# Side-chain replacements in a minibinder against lumazine synthase

The target was 6,7-dimethyl-8-ribityllumazine synthase from an unclassified member of the Verrucomicrobiota.

Target sequence: MSRNFPQSPEQSLLFSEEAPLITIIASEYNASFVDAMLEQTQQELRKLDSRTIIKVIRVPGALEIPLLVKLVAERHKSSAIIALGVIIRGETAHADLIAEAITHALLNLSLDYCLPVIHEVLLLNNEEQAQVRCVNGPLYRGVEAARAAIGAIAATRFI

Starting binder sequence: SNKSLNELYQRIVKIGRKIAKKHGLKVAKNFMKGVFKYHFVKPYDLDPEEFDKFMDKDFDNFDDFLKKLKKHFKKLFKERGLDKLFKKLFGD

Here is the predicted structure of the unmutated complex.
Amino acid sequence: MSRNFPQSPEQSLLFSEEAPLITIIASEYNASFVDAMLEQTQQELRKLDSRTIIKVIRVPGALEIPLLVKLVAERHKSSAIIALGVIIRGETAHADLIAEAITHALLNLSLDYCLPVIHEVLLLNNEEQAQVRCVNGPLYRGVEAARAAIGAIAATRFI
Amino acid sequence: SNKSLNELYQRIVKIGRKIAKKHGLKVAKNFMKGVFKYHFVKPYDLDPEEFDKFMDKDFDNFDDFLKKLKKHFKKLFKERGLDKLFKKLFGD
Repeated sequence: MSRNFPQSPEQSLLFSEEAPLITIIASEYNASFVDAMLEQTQQELRKLDSRTIIKVIRVPGALEIPLLVKLVAERHKSSAIIALGVIIRGETAHADLIAEAITHALLNLSLDYCLPVIHEVLLLNNEEQAQVRCVNGPLYRGVEAARAAIGAIAATRFI
Repeated sequence: SNKSLNELYQRIVKIGRKIAKKHGLKVAKNFMKGVFKYHFVKPYDLDPEEFDKFMDKDFDNFDDFLKKLKKHFKKLFKERGLDKLFKKLFGD
């Protein structure tokens, strides 16, 4: 059975005495998809390292995410930040521009604060694609976000 | 904003060049892989298997890697109707 599941970080060296603090910033827009990702992300984080401290912040829409990333990066000792959102082309005339603005802001923040920011504010073509990616699998983006965060934390500890 | 994605790309490249000089091409590639996977491949639903296969290839040096990376993303972005994003990121 073939799957496009990312490999579990258990194949990497994860040595830490401190429990990681991971902040998830999740948009309320397109809630049925984002909530599914959020639930899966939390479940996978606990599975990967049961000591993980998870903080969840909800924002009205995807454009509010970068501000909260900045505030968290300035105020918290988060080991990583996970940004969850869904933008569907056809719901707004500006979907591509919104996605670009978010990508620009999140990457800039990650570089400026030397902090892993897992960008899962997805630009998708339609609700069917969103259902497959967020809810039905086998490519569960919420699971991938958790694995990416743990992997990124492990990588920063070798540098 | 008037700041361009290309300016961010150039910052990433500058970091990658420093890593390549100090730690070698493989470490620099892994840095670039992480940045592009988490900020472009996953959010834009680009093909992760195609990207992983590309990153597993051998490259002559960091400049060769960058040239081929640009070509690879041109294909991936075009397949998703994201040609404008490609041009903004890579400065075409």

All structures here were computed, and the binding outcomes are predictions drawn from them rather than measurements.

## Helix 1 and the loop after helix 2

In the first trial, under L8->M, predicted binding to the target was worse than for the starting design, which served as the baseline. L8, on the binder's first helix, lay against H104, L107 and N108 of a target helix. Methionine kept all three partners, and binder I12 gained a contact with target L111, so lost contacts did not explain the result. The longer, more flexible side chain may simply have fitted less well.

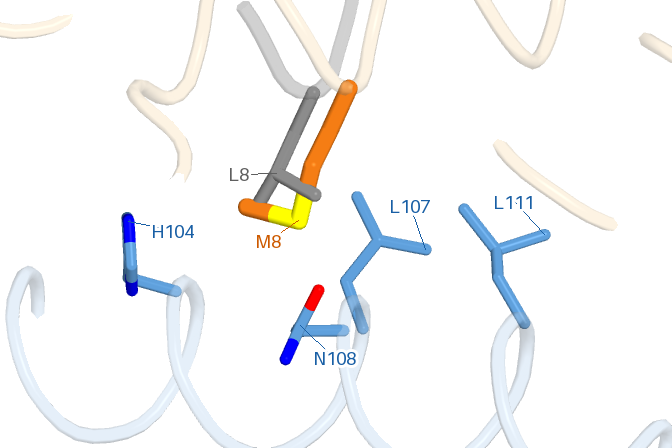
L8->M beside target H104, L107, N108 and L111, with the old side chain in gray, the new one in orange and target residues in blue. Only one of the repeated predictions is pictured each time, with dashes for its possible hydrogen bonds; the discussion ignores those that don't recur across predictions.

The D45->Q variant, set against the baseline, was a weaker predicted binder. D45, in the loop after the binder's second helix, formed salt bridges with target R133 and R141, hydrogen-bonded to Q129 and rested against L124 and R133. Glutamine still reached L124 and both arginines, but neutral hydrogen bonds replaced the salt bridges and the Q129 bond disappeared. Binder R80 also lost its contacts with target R89 and N125. The arginine pair probably preferred a negatively charged partner.

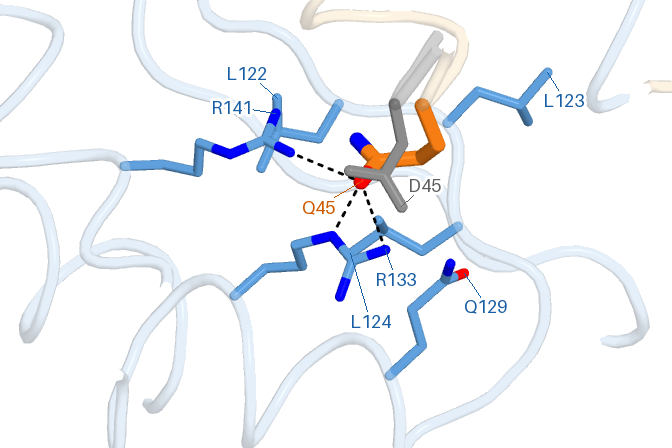
D45->Q among target L124, Q129, R133 and R141.

## Helices 4 and 5, the loop and the N-terminus

Modelled engagement of the target by the L85->K variant waned sharply. L85, on the binder's fifth helix, had leaned on target E100. Lysine might seem a natural partner for that glutamate, yet the variant could not be placed on the target with confidence. Leucine may have supplied nonpolar packing, at the interface or within the binder, that a charged side chain could not replace.

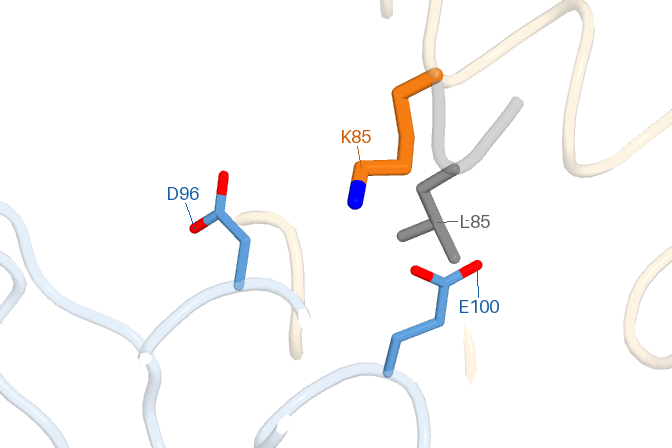
L85->K near target D96 and E100.

Under K74->R, predicted binding was essentially unaffected. Neither residue at this position on the binder's fourth helix made a lasting contact with the target, and the positive charge was conserved. The baseline kept its lysine.

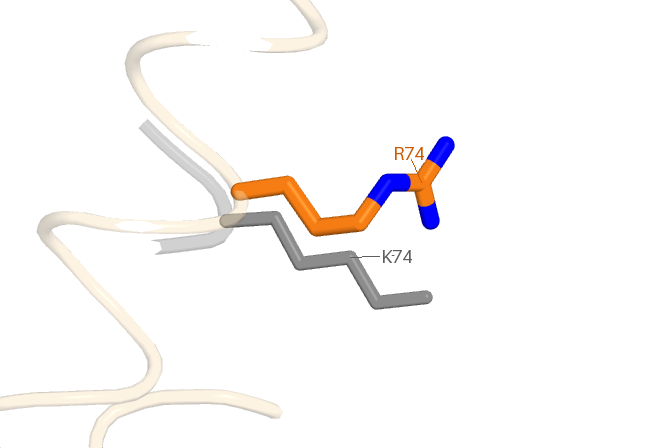
K74->R, with no target residue near enough to be drawn.

The D45->N variant was predicted to bind far more weakly than the baseline. Asparagine is nearly the same size and shape as aspartate but cannot form its salt bridges with target R133 and R141, and no reliable binding arrangement emerged. With both neutral amides faring worse, the charge at position 45 was the likeliest requirement.

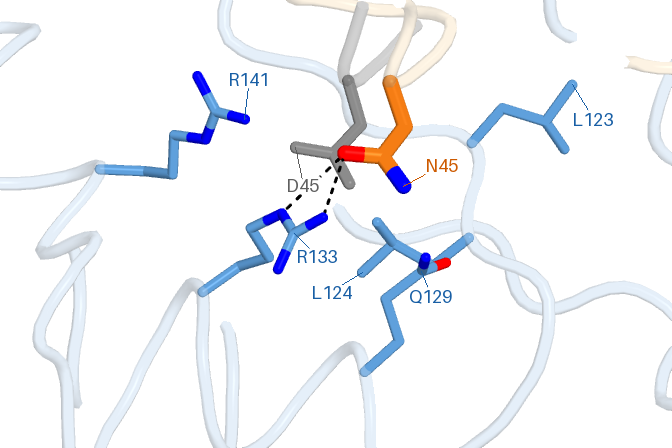
D45->N with target L123, L124, Q129, R133 and R141.

Predicted engagement by the K3->L/L82->Q variant fell steeply. Binder K3, near the N-terminus, had only brushed target H104, while L82 on the fifth helix grazed target R89, D96 and L123. Such faint contacts did little to explain why the model no longer settled on a complex. A polar residue at 82 could have disturbed the binder's own packing, but the trial did not separate the two replacements.

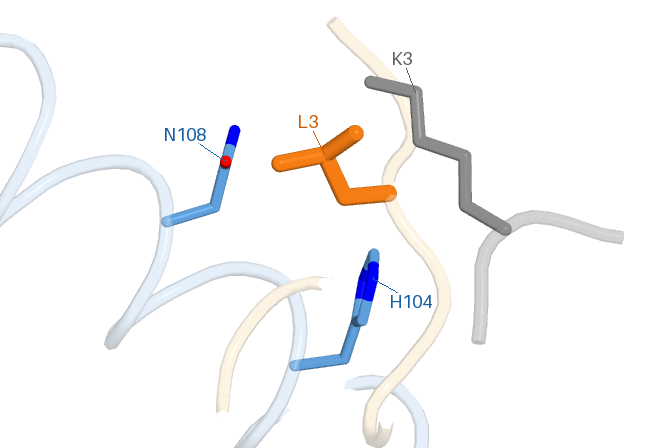
K3->L near target H104 and N108, with the variant laid onto the earlier design's pose.

## Helices 1 and 2 and the adjoining loop

Under L8->M/F40->Y, computed binding was much worse. F40, on the binder's second helix, had nestled against target T103 and L107, near the patch covered by L8. With both replaced, the binder's placement became uncertain. L8->M alone had done less harm, which suggested that tyrosine added to it, perhaps by pushing a hydroxyl into a close, largely nonpolar contact. F40->Y was not tested alone.

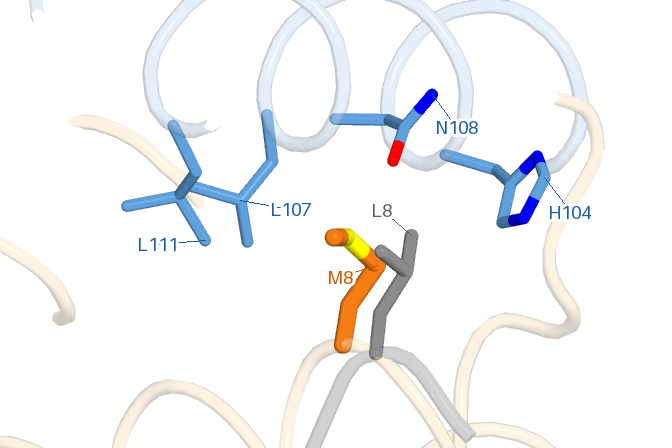
L8->M, one of this trial's two replacements, against target H104, L107, N108 and L111.

The H23->R variant, compared with the baseline, was a stronger predicted binder. Neither histidine nor arginine at this position on the binder's first helix held a steady contact with the target in this trial, so the contacts left the gain unexplained. Arginine's reach, charge or greater liking for helices could have contributed. H23->R was carried forward into the baseline.

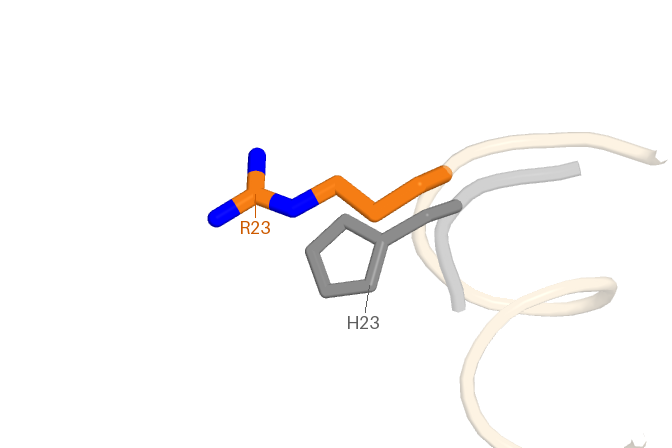
H23->R, with no target residue close enough to appear.

Engagement by the F40->N variant was predicted to drop greatly. The small, polar amide replaced the ring that had covered target T103 and L107, and the model found no convincing way to seat the binder. Taken with the tyrosine-containing variant, this suggested that position 40 needed a large, wholly nonpolar side chain.

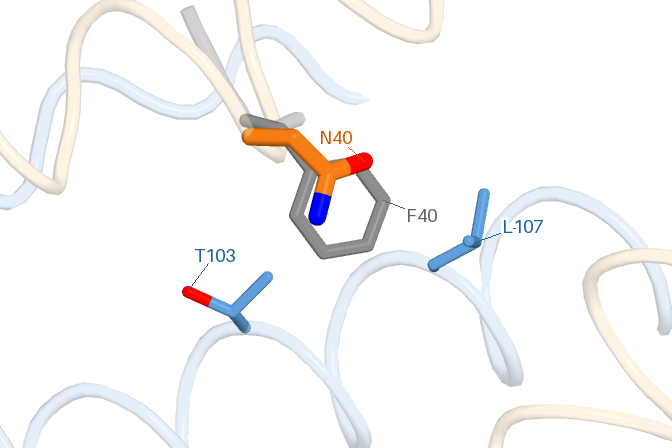
F40->N facing target T103 and L107.

Under R11->F/P43->W, predicted binding was far worse. R11, on the binder's first helix, had lain against target L111 and formed a salt bridge with D112. Binder P43, in the loop, had touched target H119 and shared a backbone hydrogen bond with L123, both in target strands. The variant yielded no dependable complex. Phenylalanine removed a charge, while tryptophan added bulk and gave up proline's rigidity, so either or both could have been responsible.

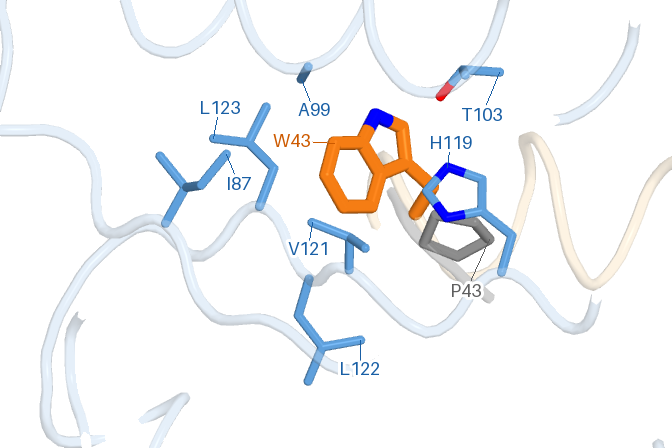
P43->W among target residues including A99, T103, H119, V121 and L123.

The L8->F variant was a much weaker predicted binder than the baseline. In that baseline, L8 sat against target H104 and N108, whereas with phenylalanine the binder had no well-defined position on the target. After the methionine result, this pointed to limited room for a longer or bulkier side chain at position 8.

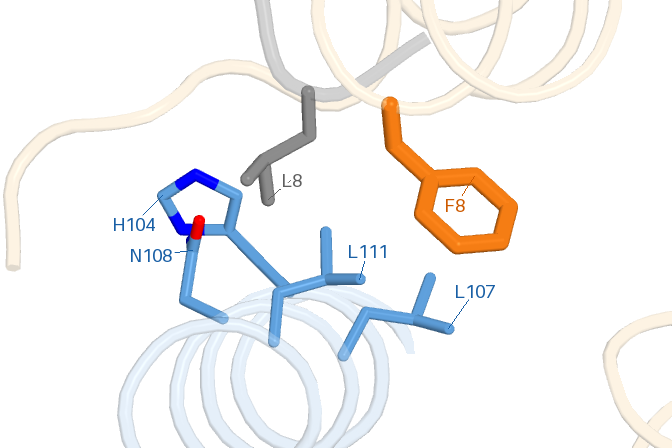
L8->F beside target H104, L107, N108 and L111.

Modelled engagement by the K42->S variant intensified greatly. K42, in the binder's loop, had lain along target E120, formed a salt bridge with E144 and hydrogen-bonded through its backbone to R141. Serine traded all this for a hydrogen bond to E120. On the binder's first helix, L8 gained contacts with target L107 and L111, and I12 with L111. The short side chain may have let the whole binder settle more closely, outweighing the lost salt bridge. K42->S joined H23->R in the baseline.

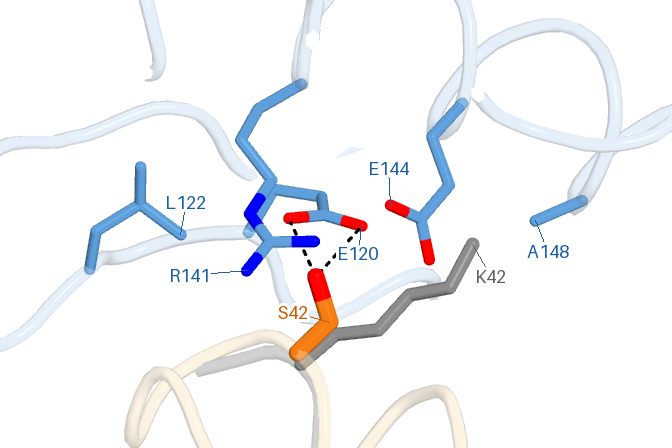
K42->S with target E120, L122, R141 and E144.

Under L5->F/L8->N, predicted binding was better. On the binder's first helix, L5 had touched only target H104 in this baseline, while phenylalanine spread across E100, T103 and H104. Asparagine at position 8 gave up leucine's contact with target H104, stayed against L107 and L111, and turned the contact with N108 into a hydrogen bond.

Elsewhere, binder S1 and the K3 backbone gained hydrogen bonds to target D112 and N108, respectively. Binder Y38 reached target I118, while binder R80 lost a backbone bond to target R89. A broad ring beside a compact polar residue plausibly suited this partly polar helix, though neither replacement could be credited alone. Both entered the baseline.

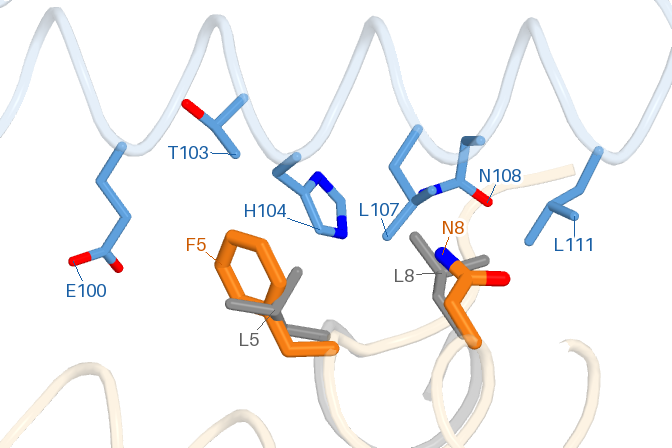
L5->F/L8->N along target E100, T103, H104, L107, N108 and L111.

## Helix 2 beside the target's strands

The Y38->N variant, set against the baseline, was predicted to bind about equally well. Y38, on the binder's second helix, had rested on target I118 and A148 and shared a backbone hydrogen bond with H119. Asparagine kept only the backbone bond. Binder S1 and R80 gained hydrogen bonds to target N108 and R89, respectively, while binder L85 lost touch with target E100. The ring appeared dispensable, although those shifts may have masked a cost. The baseline retained tyrosine.

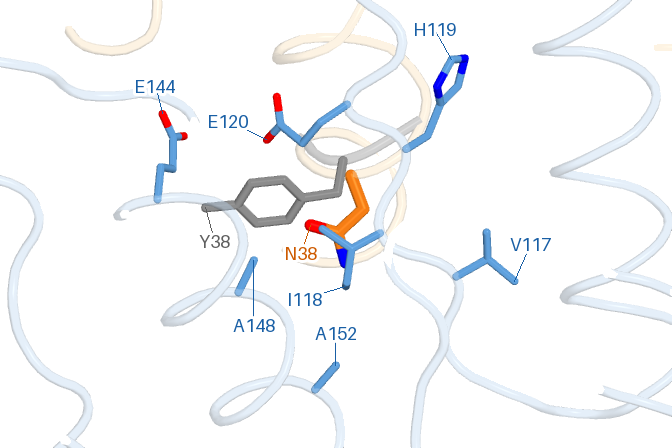
Y38->N near target I118, H119 and A148.

Predicted engagement by the Y38->H/E49->R variant persisted largely unchanged. Histidine kept the packing on target I118 and A148 but not the backbone bond with H119, and binder S1 gained a hydrogen bond to target N108. Position 49, on the binder's third helix, made no sustained target contact with either charge. Both positions seemed tolerant, unless their effects cancelled, and neither replacement was kept.

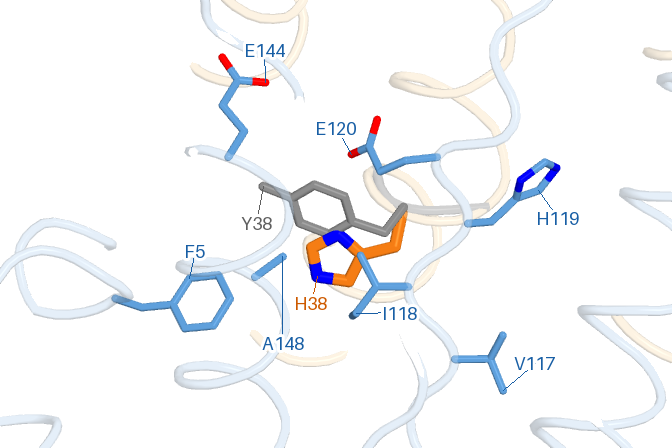
Y38->H near target I118, H119 and A148.

## The interface as a whole

The best design combined L5->F/L8->N/H23->R/K42->S. It was predicted to bind far better than the starting design, with a confidently modelled interface. In this complex, binder R23 hydrogen-bonded to the backbone of target F158, a possible clue to its earlier benefit.

Final binder sequence: SNKSFNENYQRIVKIGRKIAKKRGLKVAKNFMKGVFKYHFVSPYDLDPEEFDKFMDKDFDNFDDFLKKLKKHFKKLFKERGLDKLFKKLFGD

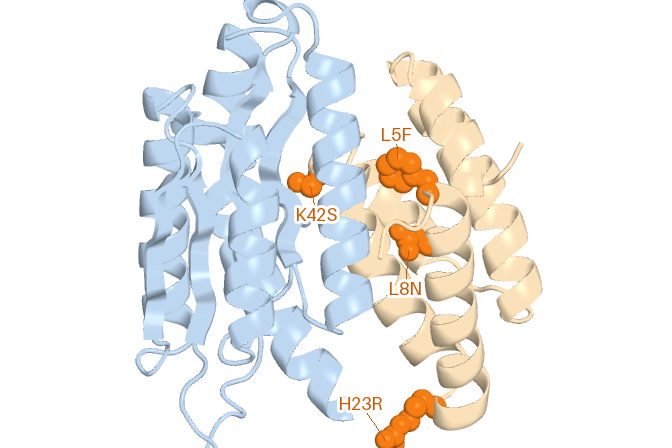
The final complex, with the target in pale blue, the binder in pale orange and the side chains that differ from the start as orange spheres.

Along the target helix from E100 to D112, the predictions favored a nonpolar F40 over T103 and L107, and an aromatic F5 paired with a compact N8 that hydrogen-bonded to target N108. Leucine was preferred to lysine at binder position 85, beside target E100. In the binder's loop, they favored a small serine at 42 for target E120 and a negative charge at 45 for target R133 and R141. Arginine was preferred at binder position 23. Binder R11 and P43 were worth keeping, though they were tested only together, as were K3 and L82.

The replacements to avoid, by these predictions, were longer or bulkier side chains at binder position 8, polar groups at 40, neutral amides at 45 and lysine at 85. Binder positions 38, 49 and 74 tolerated the changes tried but offered no predicted gain.